Student: The target is a bacterial transcriptional regulator, with this sequence: MYNIQNIIAKNIADYRSKHQLSLDKMSNLTGVSKNMLSQIEKGVSNPTITTLWKIANGLHLSLSELTSTKKECVDFVDESDIVPIMDDNIKIYPYFPYNDKNHFEMFKMEIQPGGKMDSDAHHVQSEEFIIVNTGSLKIEVDGTTYTISNNQAFRFNSDVAHSYCNPTKDVVTFTATIHYQTP

The starting minibinder is: SNRGYYTPADLFLIFVDQIANGELDDVSDEELEAVFQFMLGQVHNEHIKKIMRKLFREVMRKRR

Co-folded model of the target and the binder:
Amino acid sequence: MYNIQNIIAKNIADYRSKHQLSLDKMSNLTGVSKNMLSQIEKGVSNPTITTLWKIANGLHLSLSELTSTKKECVDFVDESDIVPIMDDNIKIYPYFPYNDKNHFEMFKMEIQPGGKMDSDAHHVQSEEFIIVNTGSLKIEVDGTTYTISNNQAFRFNSDVAHSYCNPTKDVVTFTATIHYQTP
Amino acid sequence: SNRGYYTPADLFLIFVDQIANGELDDVSDEELEAVFQFMLGQVHNEHIKKIMRKLFREVMRKRR
Repeated sequence: MYNIQNIIAKNIADYRSKHQLSLDKMSNLTGVSKNMLSQIEKGVSNPTITTLWKIANGLHLSLSELTSTKKECVDFVDESDIVPIMDDNIKIYPYFPYNDKNHFEMFKMEIQPGGKMDSDAHHVQSEEFIIVNTGSLKIEVDGTTYTISNNQAFRFNSDVAHSYCNPTKDVVTFTATIHYQTP
Repeated sequence: SNRGYYTPADLFLIFVDQIANGELDDVSDEELEAVFQFMLGQVHNEHIKKIMRKLFREVMRKRR
């Protein structure tokens, strides 16, 4: 079972081996001390996000590259394993986040009674597909309002302004896929 | 994360927790902002970005 500390340790060790970098050279590239890099690589230190950012930035890697294991044939996701990103009215469960190979993402959204989420238009052409799982969702797309009830689906161009609203007294849940067109 | 990798949202929530629990007290506000902007750039979902901005501003306000 992997935790973030062990994943990072392995990825740093693999990067250093593959690129034949000394700890001294890596320290110069990242601005992280040799002692800290050594402890991280040994799995003895649990680096903070700011330390990981320095390493990623200096090596021209994303944070995802430092914190990911190898891709598997299957990717199983249980909602109970997702920590939602949320405010008082909105929960978002990222089931399948965007990646450069897929150009889409899938998520679940929960909206409390009276809750609203306004969204700015994306810079990139995109479309969004929604299936309402519970309740009745009101969505405004480019000034026009639509109501989607449970077991109904809706597709719209998400590169225009849109908002989600739950005007009802019950929680609304829906799943969504955003597909981003590549230029 | 039990899915064997950490999403950008997962990493952001860890970042916010580290700020809130004092692990990053020695890091300047300017550096924390730079890290936040870097993380924000890893996210394409405007709904997630909107909440990330709210949470980051809240945790930075409480830091003082």

Tutor: The structures and outcomes here all come from prediction, and no binding has been measured.

Student: What does the swap S1N do to the binder?

Tutor: It is predicted to bind about as well as the start, which remains the working design. Binder Ser1, in the opening loop, has no lasting contact, while Asn1 hydrogen-bonds to target Tyr2. That bond joins the two backbones, so it need not depend on the side chain.

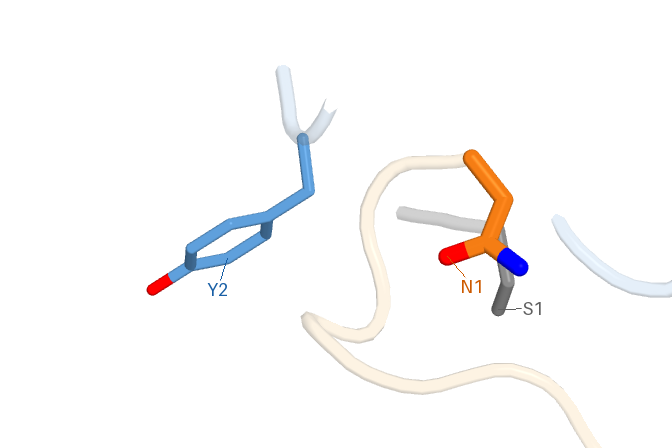
S1N beside target Tyr2, with the old side chain gray, the new one orange and target residues blue. In every panel, a dashed line is a polar contact in that particular model; a bond that most other predictions lack is treated as absent in the text.

Student: What about Y5W with A34E?

Tutor: Predicted binding is essentially unchanged, so neither is kept. Binder Tyr5 touches target Ser68 and hydrogen-bonds to Asp75; tryptophan lacks that hydroxyl and rests against target Pro97 instead. In the binder's second helix, Glu34 lies against target Trp53, which alanine only grazes. Gains and losses may cancel.

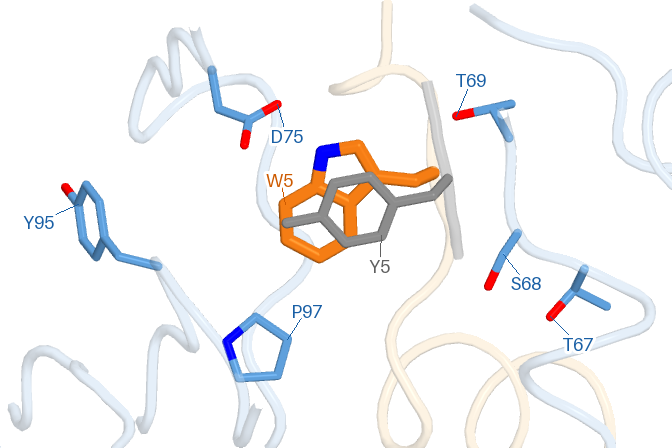
Y5W with target Ser68, Asp75 and Pro97.

Student: And I14L with F38I?

Tutor: This variant is predicted to bind much the same, and the working design stays. Leu14, in the binder's first helix, meets target Ile49 just as isoleucine does. Binder Ile38 keeps phenylalanine's contact with target Trp53 but not with Leu63. Both swaps remain hydrophobic, which may explain the tolerance.

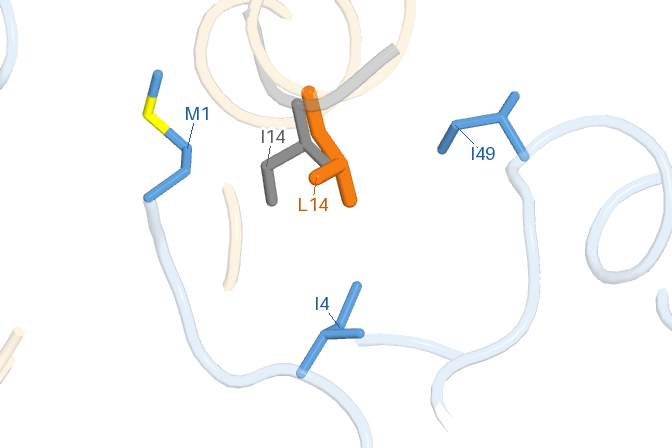
I14L with target Met1, Ile4 and Ile49.

Student: How do L13Q and H47N fare?

Tutor: They leave predicted binding level and are dropped. Binder Gln13 still touches target Val83. His47, in the binder's third helix, nestles among target Phe107, Met109, Met117, His162 and Tyr164, hydrogen-bonding to the tyrosine. The smaller asparagine loses Phe107 and His162 but keeps that bond and adds one to target Ser119, perhaps compensating.

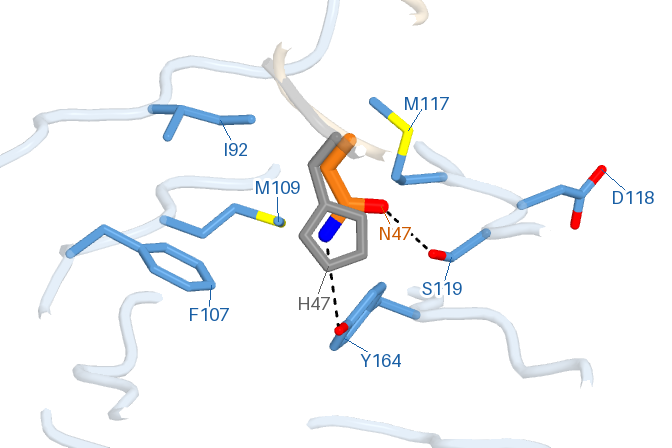
H47N with target Phe107, Met109, Met117, Ser119 and Tyr164.

Student: What happens with Y6F and Q42V?

Tutor: No real change in binding is predicted, so neither carries forward. Binder Phe6 loses tyrosine's hydrogen bond to the backbone of target Ile4, but stays against Ile4, Ile7 and Thr67 and adds Tyr2. The hydroxyl seems dispensable. Binder Gln42 only brushes target Ser62, so valine gives up little by making no regular contact.

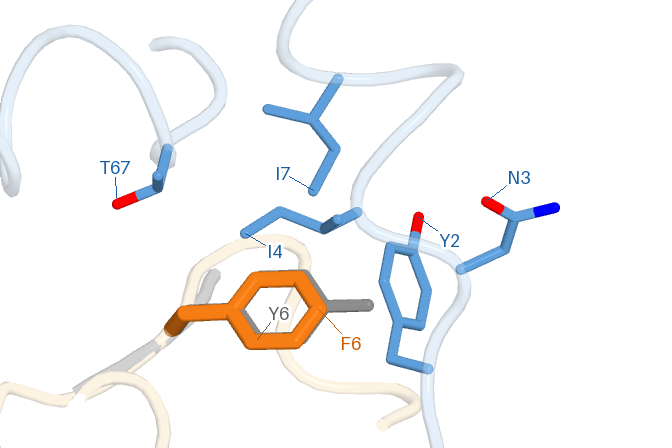
Y6F with target Tyr2, Ile4, Ile7 and Thr67.

Student: And A9S with L55H?

Tutor: The pair is predicted to bind about equally well and is set aside. Both original side chains are marginal to the interface. Binder Ser9 now meets target Ile85, and His55 hydrogen-bonds to the backbone of target Met86, while binder Ile51 loses target Ile90. The new contacts bring no evident net benefit.

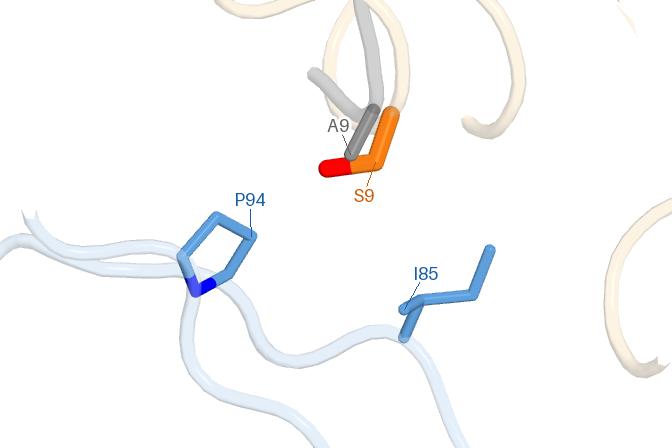
A9S with target Ile85 and Pro94.

Student: What about the prolines E46P and H47P?

Tutor: Predicted binding holds steady, and the working design is unchanged. Binder Pro46 touches target His122 as glutamate does. Pro47 keeps target Met109 and Met117 but loses the aromatic neighbours and the bond to Tyr164. Proline often fits near the start of a helix, though the contacts don't explain why these losses cost so little.

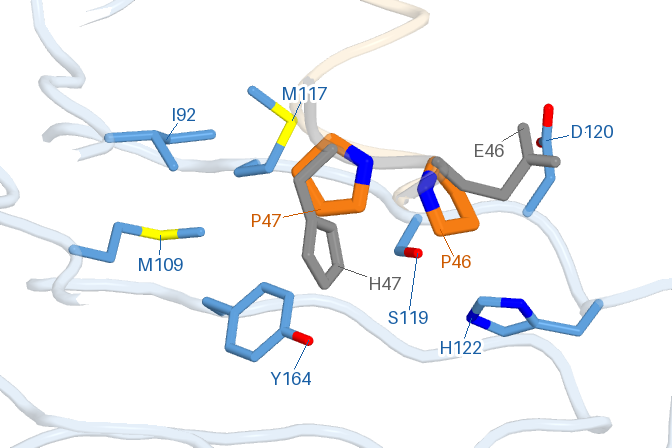
H47P and E46P with target Met109, Met117, His122 and Tyr164.

Student: How does F12L with L13A do?

Tutor: It is predicted to bind worse and is discarded. Binder Phe12 and Leu13 cover target Ile85 and Val83, but the variant cannot be placed reliably, so its contacts are unknown. Shrinking both side chains may leave too little to cover that hydrophobic patch; neither swap can be blamed alone.

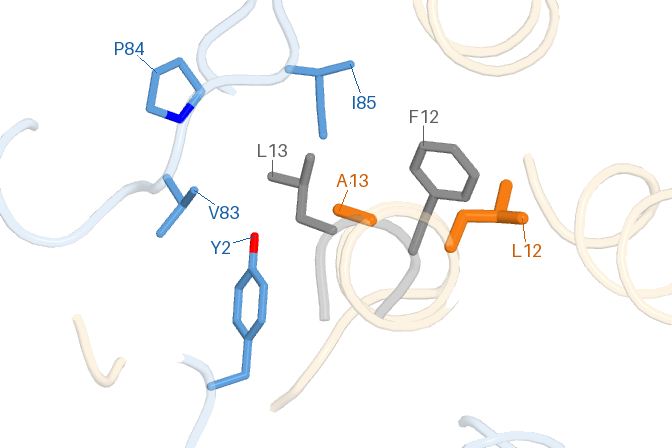
L13A and F12L with target Val83, Pro84 and Ile85.

Student: And Q18E alone?

Tutor: The variant is predicted to bind no differently, so it is not kept. Binder Gln18 lies against target Thr48 and hydrogen-bonds to the backbone of Ile49. Glutamate, nearly the same shape, does both and also nestles against Ile49. Either side chain can accept a bond from a backbone NH.

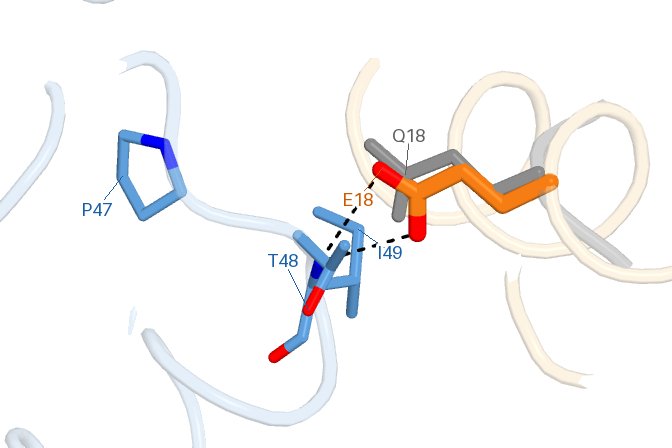
Q18E with target Pro47, Thr48 and Ile49.

Student: What do E31I and Q42E do?

Tutor: Together they are predicted to bind better, and both enter the working design. Binder Ile31 has less contact with target Trp53 than glutamate does. Glu42, replacing a barely engaged glutamine, lies against target Ser62 and Leu63 and hydrogen-bonds to the Leu63 and Ser64 backbone and the Ser64 side chain. A carboxylate suits the exposed NH groups at the start of a helix, making Glu42 the likelier cause, though it is not isolated.

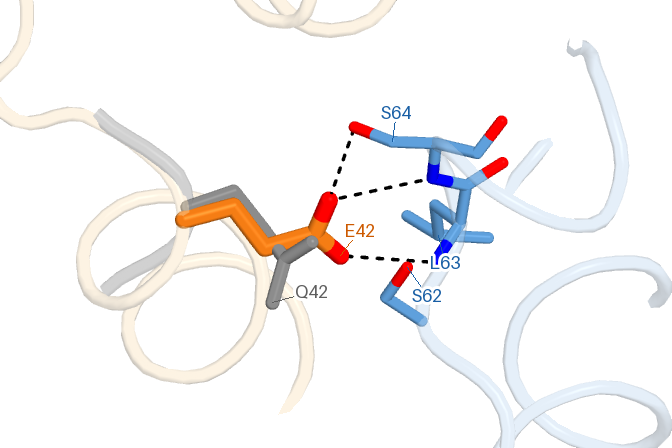
Q42E with target Ser62, Leu63 and Ser64.

Student: And E23I with A34R?

Tutor: Better binding is predicted, so both are carried forward. Binder Ile23 just grazes target Thr48, from a loop position that had no stable contact. Arg34 lies against target Trp53, and arginine's flat, positive tip generally suits an aromatic ring. Glu34 also reached Trp53 without a net gain, so contact alone may not suffice, and Ile23 may contribute.

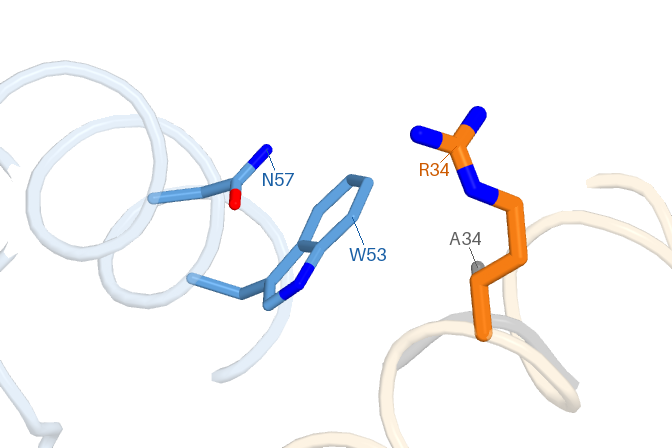
A34R with target Trp53 and Asn57.

Student: What about P8I?

Tutor: This single swap is predicted to bind better and joins the working design. Binder Pro8 hardly reaches target Ser64, whereas isoleucine settles against Leu63, and binder Leu11 regains target Ile49. The larger hydrophobic side chain probably extends the nonpolar contact along the binder's first helix.

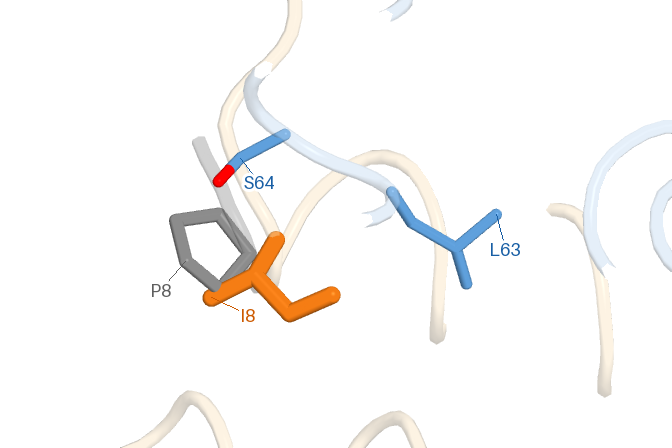
P8I with target Leu63 and Ser64.

Student: How does Q18Y fare?

Tutor: It is predicted to bind far worse, so Gln18 stays. Binder Tyr18 loses target Thr48 and the backbone bond to Ile49, scarcely reaching that residue. Binder Ile14 also loses Ile49. The rigid ring probably cannot put an acceptor where glutamine or glutamate can.

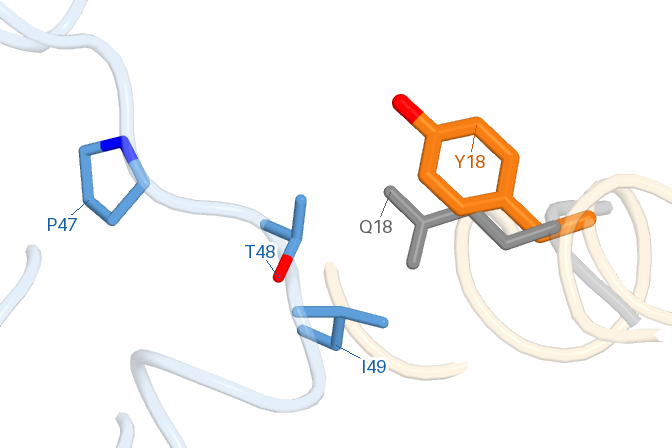
Q18Y with target Pro47, Thr48 and Ile49.

Student: And I8H with I14E?

Tutor: Much worse binding is predicted, and both are rejected. Binder His8 sits by target Ser64 instead of Leu63. Glu14 still meets target Ile49, but places a charge where hydrophobic isoleucine and leucine both fit. Burying that charge may be costly, though losing Ile8 could matter too.

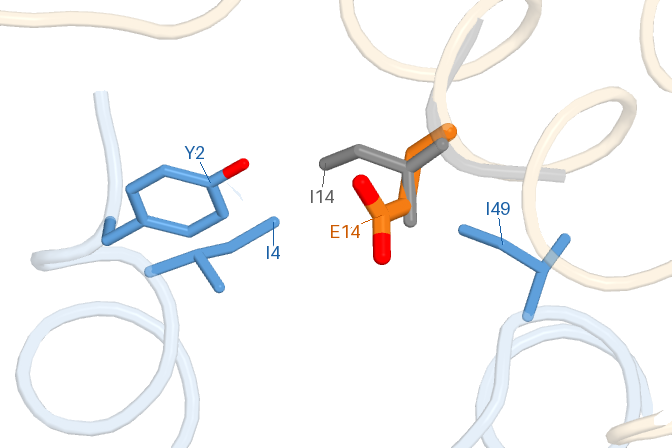
I14E with target Tyr2, Ile4 and Ile49.

Student: What about Q18E with L24P?

Tutor: This pair is predicted to bind better, and the working design takes both. Binder Glu18 keeps the backbone bond to target Ile49 and fits against that residue. Pro24 only skims target Thr50, whereas leucine touches Thr48 and Thr50, but binder Val35 now reaches Thr50. Q18E alone was neutral in an earlier background, so proline may help by stiffening the binder's loop, or the swaps may cooperate.

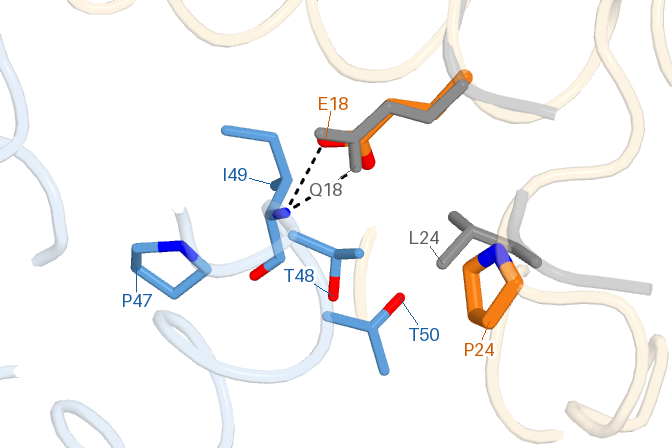
Q18E and L24P with target Thr48, Ile49 and Thr50.

Student: What do R3K and E42D do?

Tutor: The variant is predicted to bind worse and is dropped. Binder Arg3 hydrogen-bonds to the backbone of target Pro94 and Tyr95; lysine loses both and merely brushes target Asp81. Binder Asp42 keeps the bonds to target Ser64 but loses Ser62 and Leu63, probably because it is shorter. Retaining the charges seems insufficient, though either swap could be responsible.

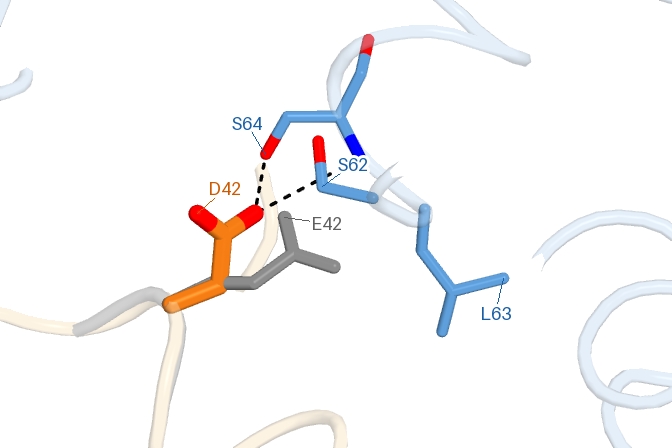
E42D with target Ser62, Leu63 and Ser64.

Student: And E18L with H44R?

Tutor: They are predicted to bind much worse, so neither is kept. Binder Leu18 has no side-chain acceptor for the backbone of target Ile49 and hardly touches it, echoing Tyr18. In a binder loop, Arg44 still lies against target Tyr98 and Tyr180, but the backbone bonds His44 makes to target His123 and Tyr180 disappear. Both losses may count.

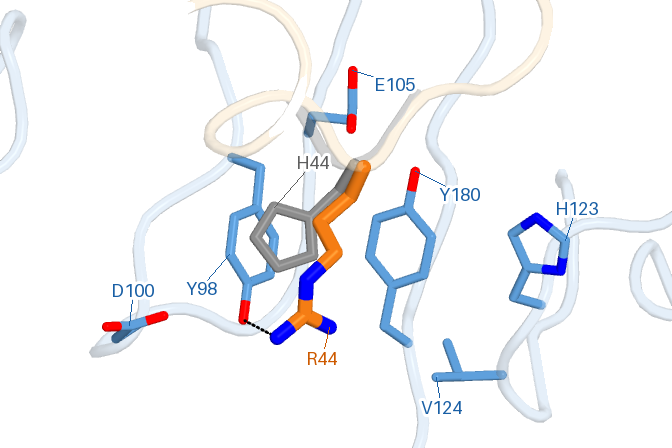
H44R with target Tyr98, His123 and Tyr180.

Student: How about F15S with E42D?

Tutor: Far worse binding is predicted, and the working design stands. Binder Ser15 still touches target Ile49, but offers little of phenylalanine's hydrophobic surface. Asp42 keeps only its bond to the side chain of target Ser64. The drop exceeds that of the other Asp42 variant, which suggests Phe15 matters without isolating it.

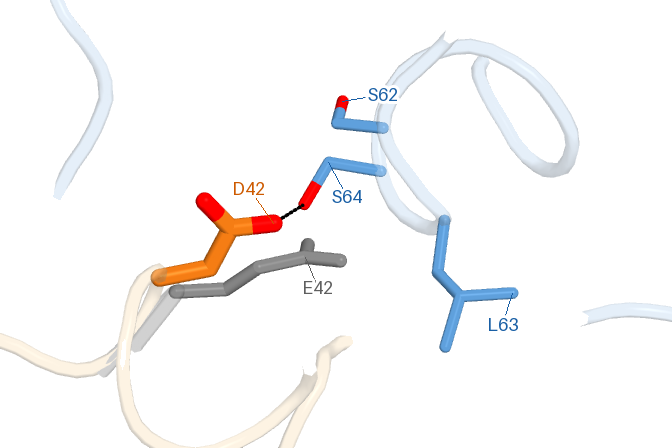
E42D with target Ser62, Leu63 and Ser64.

Student: Which design is best overall?

Tutor: The working design, carrying P8I, Q18E, E23I, L24P, E31I, A34R and Q42E. It has a confidently modelled interface and is predicted to bind far better than the start.

Its sequence is: SNRGYYTIADLFLIFVDEIANGIPDDVSDEILERVFQFMLGEVHNEHIKKIMRKLFREVMRKRR

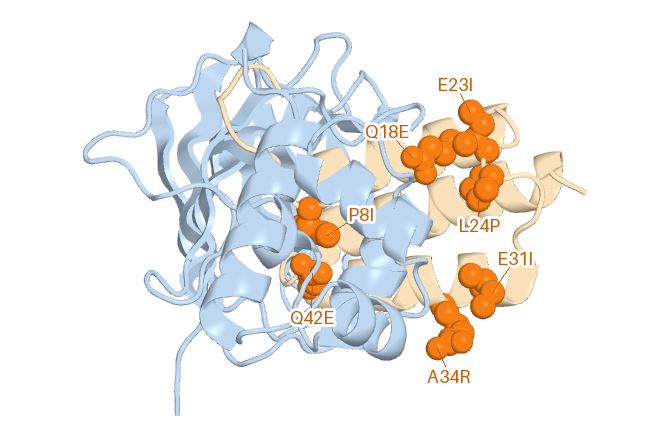
The final complex, with the target pale blue, the binder pale orange and side chains differing from the start as orange spheres.

Student: What does this target want from a binder?

Tutor: The predictions favor hydrophobic side chains at binder positions 8, 11, 14, 15, 38 and 39, covering target Ile49 and Leu63, with Arg34, Val35 and Phe38 against target Trp53. Beside that patch they favor long hydrogen-bond acceptors: binder Glu18 or Gln18 for the backbone of target Ile49, and Glu42 for that of target Leu63 and Ser64.

Binder Arg3 and His44 appear worth keeping for their hydrogen bonds, as does bulk at positions 12 and 13. Binder Ile48 and Ile51 cover the target's hydrophobic strand surface around Ile92, though neither is varied, while position 47 is tolerant despite its snug fit.

The predictions disfavor tyrosine or leucine at binder position 18. With less certainty, since the swaps come in pairs, they argue against histidine at 8, a charge at 14, a small polar residue at 15 and shortening Glu42 to aspartate.